# Substitutions in a minibinder against a 4-vinyl reductase domain protein

The target is a 4-vinyl reductase (4VR) domain-containing protein from Candidatus Lokiarchaeota archaeon.

Target sequence: MSKDALKFFQSYVNEMIDVGGENLPKSISSRLGAKLAKIYKKAGICDIIVGLKKSYEVLKSIPEINETNENSLEVKIQYDECFCPIGGDPDPNNPEKGKIIQESICIPYTIGFLNEFNPNYNYDGAVEQCILSSGQKTCKYVLHRTLKEENNNHY

Starting binder sequence: DAHLDFIDAYEREVKANGGPQEALELLDFTREELRAAGGNSVARKAIFPLAMIFVAMMVFFWDEEHNN

Modelled complex:
């Protein structure tokens, strides 16, 4: 769809953050990520790296995923423009916007996707570089997992 | 409810153009989340724009692949 439609939804997201705070977007973003994971698994995608790539490609991003060790991933995401699909253009007058979007939307979405895709592990992560904060066309995430202790993976 | 009406209209447009099944599934998800939120307008204002960004991007990708 056109950039005008995206800008409308992005403005709506920014208003939501201003009014609703941070906790509600976290829960919804996590459920959205989980829903996409369910859709992709139903479509026959078995590889979590392939699935994670698709979760960013839906936003027309160009992910590069590197396994730094057996329990850690580094994700670099490039966009065609200096323009975040969720948050829109960088706002130097509101530096907290980038932090809120990272912590309340980007990370919960990614974690929700990964936890649904591979339910034997608990995933967490942090954004090291955000396009809204850096002014560049790249976001960078560091992701980590731990095995769930209560479930010894008897499936 | 204006959000639900928008979802229904968008779904009809996607179906009429033979659009991607993944977008239809996200529209269904969005509808379910909006209904579960009930009268909580803050929840609905969060659900709608977040989900619709993904739906719009999915439809956009599909349209590019089929129409160049």
């Amino acid at each position: 769809m056109s950039k005008d439609a995206l800008k409308f939804f992005q403005s709506y997201v920014n208003e939501m953050i201003d009014v609703g705070g941070e906790n509600l977007p976290k829960s919804i973003s996590s459920r959205l990520g989980a829903k996409l994971a369910k859709i992709y698994k139903k479509a026959g995608i078995c590889d979590i790296i392939v699935g994670l790539k698709k979760s960013y490609e839906v936003l027309k991003s160009i992910p590069e995923i590197n396994e730094t060790n057996e329990n850690s991933l580094e994700v670099k995401i490039q966009y065609d423009e200096c323009f975040c699909p969720i948050g829109g253009d960088p706002d130097p007058n509101n530096p907290e916007k980038g932090k809120i979007i990272q912590e309340s939307i980007c990370i919960p979405y990614t974690i929700g996707f990964l936890n649904e895709f591979n339910p034997n592990y608990n995933y967490d992560g942090a954004v090291e570089q955000c396009i809204l904060s850096s002014g560049q066309k790249t976001c960078k995430y560091v992701l980590h997992r731990t095995l769930k202790e209560e479930n010894n993976n008897h499936y | 409810d204006a959000h639900l009406d928008f979802i229904d209209a968008y779904e009809r447009e996607v179906k009429a153009n033979g659009g991607p099944q993944e977008a239809l599934e996200l529209l269904d998800f969005t509808r379910e989340e909006l209904r579960a939120a009930g009268g909580n307008s803050v929840a609905r204002k969060a659900i709608f724009p977040l989900a619709m960004i993904f739906v719009a991007m999915m439809v956009f990708f599909w349209d590019e692949e089929h129409n160049n």

Nothing here is measured in a laboratory: every structure and every effect is a computer prediction.

## Phe61Tyr

Problem: The starting binder is our first template, the design against which a mutant is judged. Its Phe61, in helix 3, rests against target Lys60. True or false: with Phe61Tyr, the binder is no longer predicted to bind as well as the template.

Solution: False; it is predicted to bind about as well, and the template stays. Tyr61 still meets Lys60, although binder Phe54 loses target Leu36. The added hydroxyl seems to contribute little.

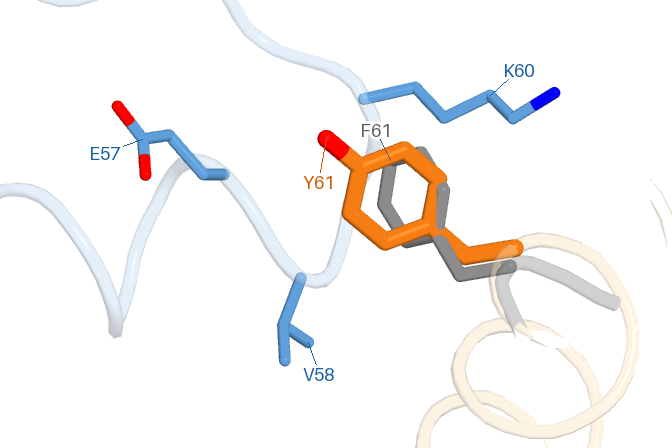
Phe61Tyr, with the old side chain in gray, the new one in orange, and target Glu57, Val58 and Lys60 in blue. Here and below, any dashes link polar atoms that lie close in one sampled model; the text goes by what most predictions agree on, which may be fewer bonds.

## Met52Ile and Ile53Met

Problem: In binder helix 3, Met52 touches target Phe9, while Ile53 touches target Phe9, Gln10 and Ile86. True or false: Met52Ile with Ile53Met makes a weaker predicted binder.

Solution: True, predicted binding weakens, and neither is kept. Met53 loses Gln10, binder Phe6 and Phe48 both leave Phe9, and binder Glu33 loses its packing against target Arg31. The swap preserves composition, so side-chain shape probably matters, though either substitution could be responsible.

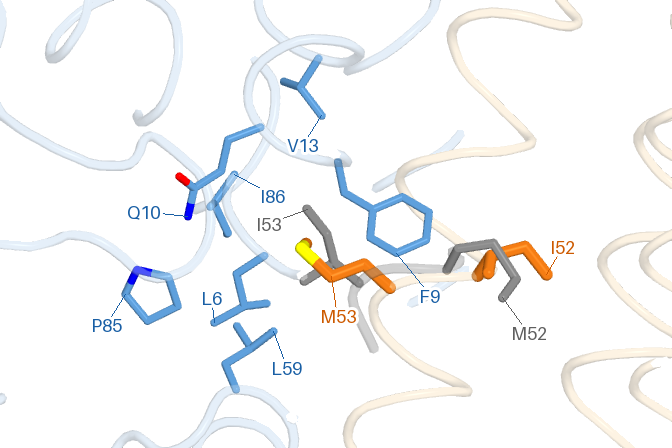
Met52Ile and Ile53Met near target Phe9, Gln10 and Ile86.

## Glu33Tyr

Problem: Glu33, in binder helix 2, lies against target Arg31 and forms a salt bridge with it. Characterise the effect of Glu33Tyr on predicted binding.

Solution: Strongly unfavourable: predicted binding suffers greatly, so Glu33 stays. Tyr33 touches target Ile28 and Arg31, and binder Ala46 also reaches Ile28. A neutral ring cannot form the salt bridge, however, and the extra packing apparently fails to compensate.

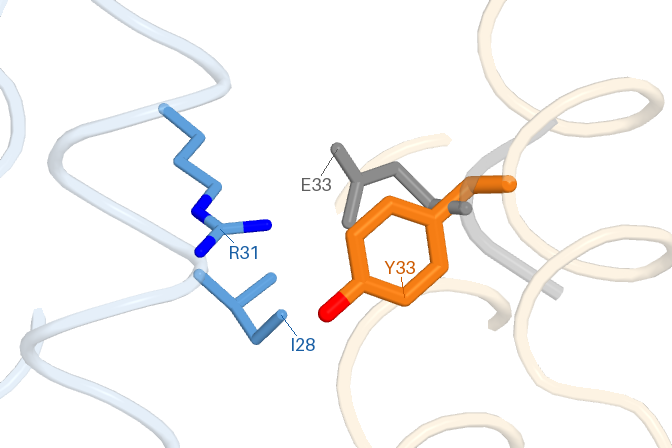
Glu33Tyr beside target Ile28 and Arg31.

## Ile47Thr and Leu50Met

Problem: In binder helix 3, Ile47 meets target Ile28, and Leu50 sits among target Val13, Met16 and Ile105. What do Ile47Thr and Leu50Met together do to predicted affinity?

Solution: They reduce it, and both are dropped. Thr47 keeps Ile28, Met50 trades Val13 and Met16 for Ile28, and binder Phe54 loses target Leu36 and Val58. A polar hydroxyl on a hydrophobic surface may be costly, as may the rearranged packing; this mutant cannot separate them.

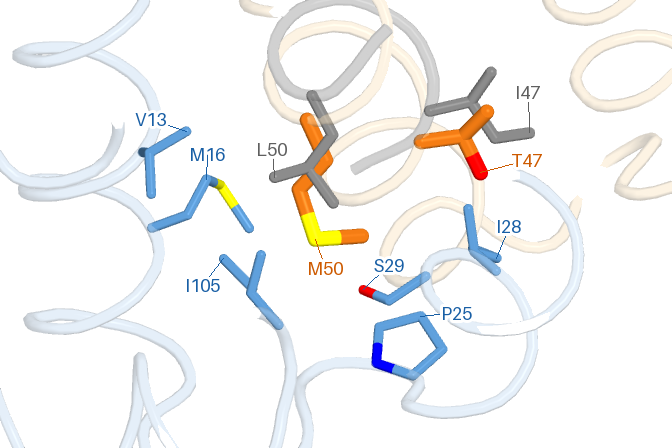
Ile47Thr and Leu50Met near target Val13, Met16, Ile28 and Ile105.

## Met52Gln

Problem: Binder Met52 lies against the ring of target Phe9. True or false: with Met52Gln, modelled binding falls short of the template's.

Solution: True, it is modelled to bind less well, so Met52 remains. Gln52 still touches Phe9, but binder Phe48 no longer does, while binder Phe61 gains target Leu59. Glutamine is about as long as methionine, which suggests that its polar amide is what suits this aromatic patch poorly.

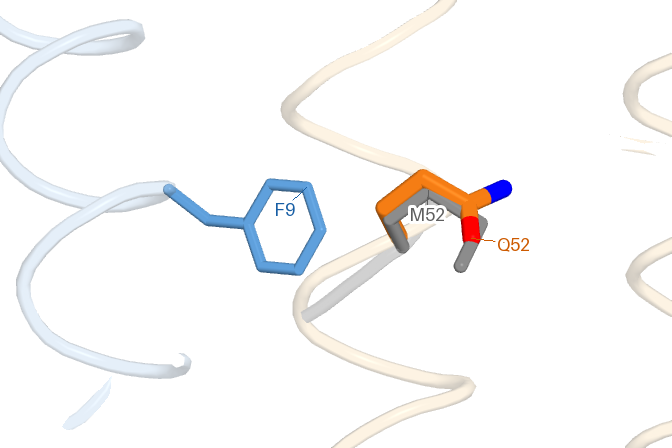
Met52Gln beside target Phe9.

## Ala56Tyr and Phe61Lys

Problem: In binder helix 3, Ala56 touches target Phe9, and Phe61 touches target Lys60. True or false: Ala56Tyr with Phe61Lys weakens computed binding.

Solution: False, computed binding strengthens, and this mutant becomes the template. Tyr56 hydrogen-bonds to the backbone of target Ser2 and lies against target Ala5 and Leu6. Lys61 only grazes target Glu57, and binder Leu26 and Phe54 lose target Leu36. Tyrosine's longer reach is a plausible explanation, but neither substitution is tested alone, so the gain belongs to the pair.

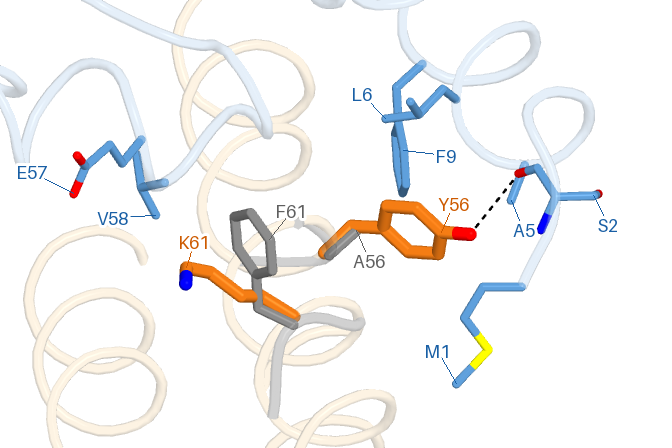
Ala56Tyr and Phe61Lys with target Ser2, Ala5, Leu6, Phe9 and Glu57.

## Ala51His

Problem: Ala51, in binder helix 3, makes only glancing contact with target Leu32. Characterise the effect of Ala51His on predicted binding.

Solution: Favourable: predicted binding improves, and His51 joins the template. It settles against Leu32, probably filling space that alanine leaves empty. The gain comes even though binder Phe29 loses Leu32, and target Tyr12 loses its hydrogen bond to binder His3 and its contact with binder Lys45.

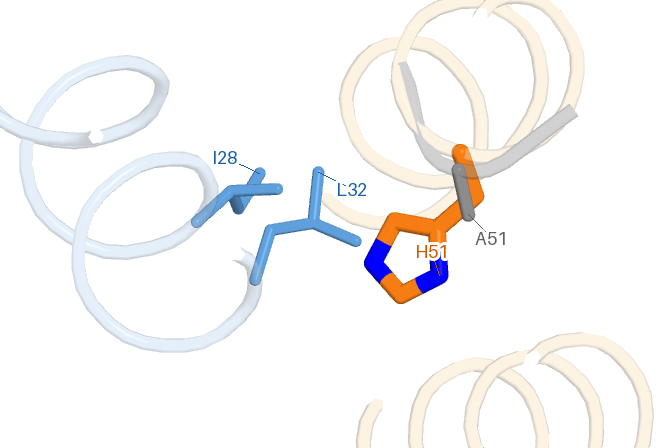
Ala51His near target Ile28 and Leu32.

## His51Val

Problem: Binder His51 now leans on target Leu32. It is a basic question, but what does His51Val do to expected affinity?

Solution: It leaves expected affinity about the same, and the template keeps histidine. Val51 and binder Phe29 both touch target Ile28 and Leu32. Binder His3 regains its hydrogen bond to target Tyr12, while binder Leu50 loses Ile28. Since histidine and valine serve similarly, having more bulk than alanine may matter more than the particular chemistry.

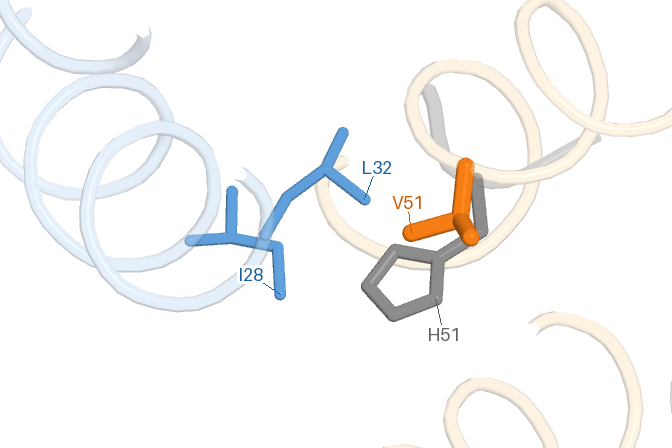
His51Val near target Ile28 and Leu32.

## Pro49Gly

Problem: Pro49 sits within binder helix 3, against target Tyr12 and Val13. True or false: with Pro49Gly, the binder is predicted to bind less well than the template.

Solution: False; it is predicted to bind better, and Gly49 enters the template. Glycine merely brushes target Phe9, Tyr12 and Val13. However, binder Lys45 regains Tyr12 and forms a salt bridge with target Glu15, and binder Ile53 reaches target Pro85. Binder Ala46 loses target Leu24, and binder Leu50 loses target Ile28. Removing proline's rigid ring may let the helix seat itself more comfortably.

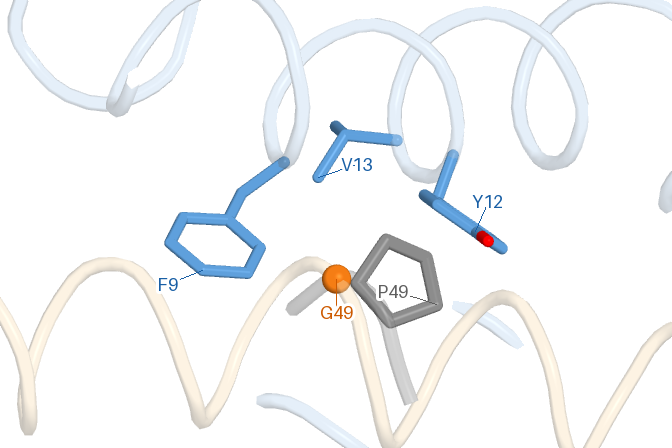
Pro49Gly facing target Phe9, Tyr12 and Val13.

## Phe29Leu and Phe48Ile

Problem: Phe29, in binder helix 2, lies along target Arg31 and Lys35. Phe48, in helix 3, meets target Phe9 and Tyr12. True or false: Phe29Leu with Phe48Ile makes a weaker predicted binder.

Solution: True, it is predicted to be weaker, and both rings stay. Leu29 keeps only Lys35, while Ile48 retains both partners. Binder Tyr56 loses its contact with Phe9, and binder Leu50 shifts from target Ser29 and Leu32 to Val13, Met16 and Ile28. Broad aromatic faces may fit better than branched side chains at one or both sites.

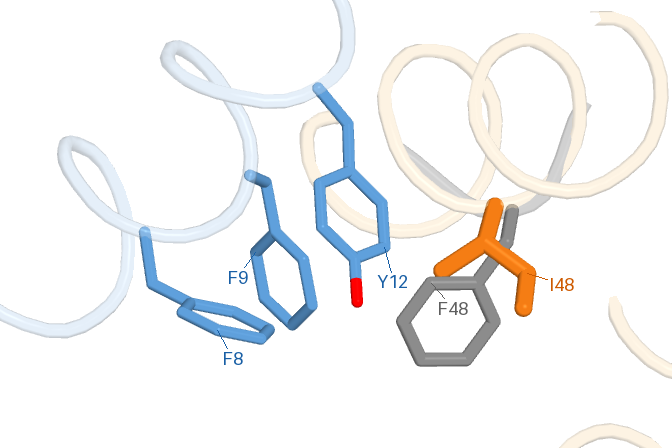
Phe48Ile beside target Phe8, Phe9 and Tyr12.

## Lys61Asn

Problem: Binder Lys61 scarcely reaches target Glu57. Characterise the effect of Lys61Asn on modelled binding.

Solution: Neutral: modelled binding is essentially unaltered, so Lys61 stays. Asn61 hydrogen-bonds to the backbone of target Val58 and touches target Lys60, while binder Ile53 loses target Pro85. A new hydrogen bond need not help, perhaps because it only replaces one made with water.

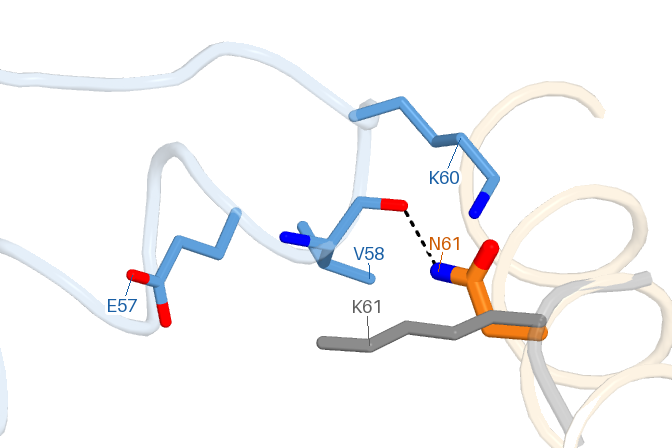
Lys61Asn near target Glu57, Val58 and Lys60.

## Glu33Asp and Met58Val

Problem: Binder Glu33 both lies against target Arg31 and pairs with its charge. Met58, in binder helix 3, touches target Val58. What do Glu33Asp and Met58Val do to computed affinity?

Solution: They reduce it, and neither is carried forward. Asp33 keeps the salt bridge but loses the packing, and the binder's new valine still touches target Val58. Among other shifts, target Leu32 loses binder Leu26 and Leu50 but gains binder Phe29. Shorter side chains may fit less snugly, though the loss cannot be assigned to either alone.

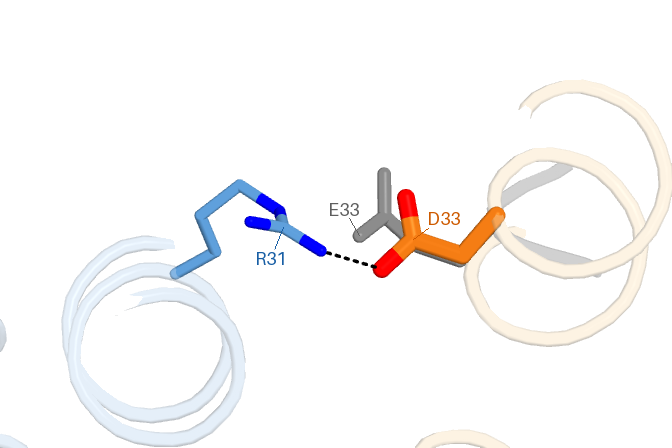
Glu33Asp beside target Arg31.

## Asn17Lys

Problem: Asn17, in binder helix 1, has no lasting contact with the target. True or false: with Asn17Lys, predicted binding drops below the template's.

Solution: False; the mutant is predicted to bind about as well, and the template is unchanged. Lys17 finds no stable partner either, which probably explains the indifference. Binder Ile53 loses target Pro85 without evident cost.

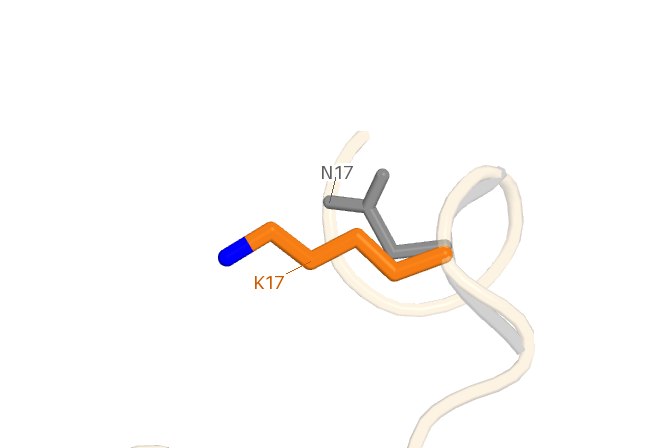
Asn17Lys, with no target residue close enough to be drawn.

## Glu25Asp

Problem: Glu25, in binder helix 2, touches target Ile39 and forms a salt bridge with target Lys42. True or false: Glu25Asp weakens modelled binding.

Solution: False; modelled binding barely shifts, and Glu25 stays. The shorter Asp25 keeps Ile39 but gives up the salt bridge. This charge pair seems dispensable, as is common when water competes for the charges.

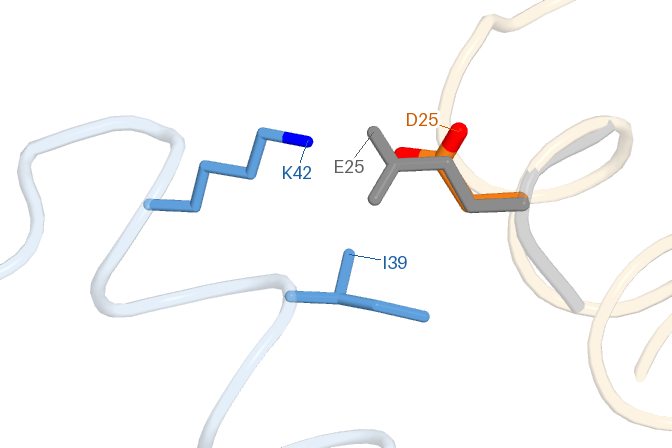
Glu25Asp near target Ile39 and Lys42.

## Phe60Asp

Problem: Phe60, late in binder helix 3, rests on target Met1 and Lys60. Characterise the effect of Phe60Asp on predicted binding.

Solution: Neutral: predicted binding is much the same, and the template keeps Phe60. Asp60 still touches Met1 and forms a salt bridge with target Lys60. Binder Met57 gains target Pro85, and binder Lys61 gains target Lys60. These interactions may offset the loss of the ring.

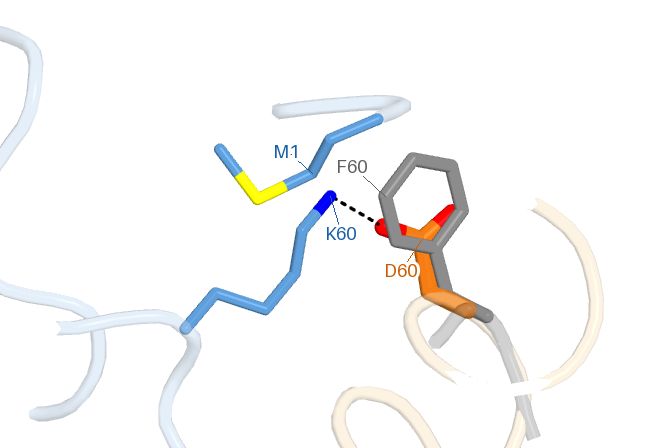
Phe60Asp with target Met1 and Lys60.

## Val42Lys and Leu50Ile

Problem: In binder helix 3, Val42 touches target Val19, and Leu50 now contacts target Ser29, Leu32 and Ile105. Put simply, what do Val42Lys and Leu50Ile do to expected affinity?

Solution: They leave it about where it is, and neither is adopted. The binder's Lys42 skims target Val19, Gly20 and Leu24, while Ile50 nestles against target Met16, Pro25, Ile28 and Ile105. Binder Leu26 moves from target Leu32 to Ile39. One set of hydrophobic contacts seems to replace another, although the two substitutions could also have opposing effects.

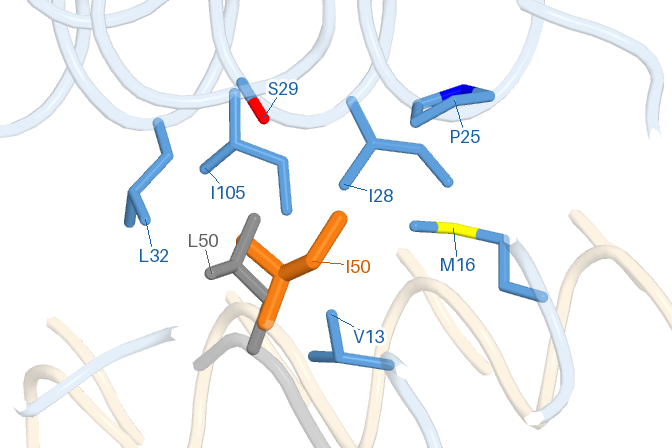
Leu50Ile among target Met16, Pro25, Ile28, Ser29, Leu32 and Ile105.

## Lys45Met

Problem: Lys45, in binder helix 3, lies on target Tyr12 and forms a salt bridge with target Glu15. True or false: with Lys45Met, the binder is no longer expected to bind as well as the template.

Solution: False; it is expected to bind about equally well, and Lys45 stays. Met45 touches both Tyr12 and Glu15 without carrying a charge, suggesting that a long side chain can do the job without the salt bridge.

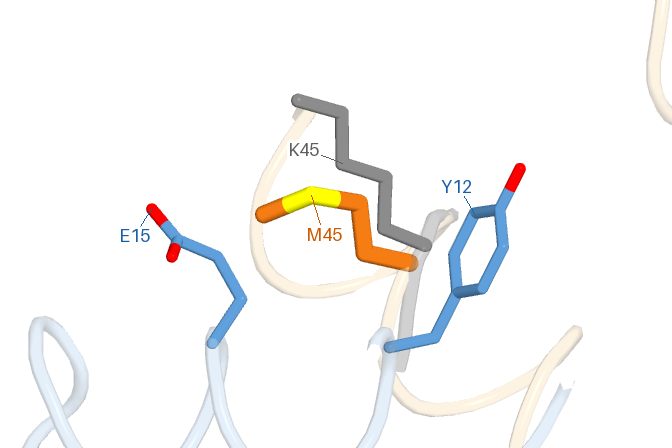
Lys45Met beside target Tyr12 and Glu15.

## What this target wants from a binder

The best design overall carries Pro49Gly, Ala51His, Ala56Tyr and Phe61Lys. It is predicted to bind far better than the starting binder, and its interface is modelled with confidence.

Final sequence: DAHLDFIDAYEREVKANGGPQEALELLDFTREELRAAGGNSVARKAIFGLHMIFVYMMVFKWDEEHNN

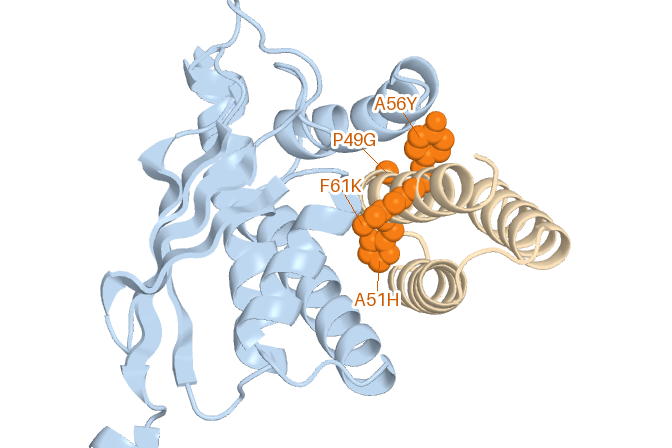
The whole final complex, with the target in pale blue, the binder in pale orange and the side chains that differ from the start as orange spheres.

The predictions favour a largely hydrophobic face on binder helix 3. Binder Phe48, Met52 and Ile53 gather around target Phe9, while binder Ile47, Leu50, His51 and Phe54 cover the region around target Ile28 and Leu32. Binder Phe54 and Met57 make broad contacts, but neither is varied, so their importance is inferred from structure alone.

Along this helix, the predictions prefer glycine to proline at position 49, something larger than alanine at 51, and methionine to polar glutamine at 52. They also favour Tyr56, which reaches the target's N-terminal backbone, at least when it arrives with Lys61. On binder helix 2, they favour glutamate at 33, which offers both charge and packing to target Arg31. Binder positions 17, 25, 45, 60 and 61 tolerate the substitutions tried, and making or breaking a salt bridge at 25, 45 or 60 changes little.

The predictions argue most strongly against replacing the acid at binder position 33 with tyrosine, and also against glutamine at 52. They further disfavour, as pairs, Met52Ile with Ile53Met, Ile47Thr with Leu50Met, Phe29Leu with Phe48Ile, and Glu33Asp with Met58Val. The preferred binder keeps its close fit around target Phe9 and Arg31 while filling the space beside target Leu32.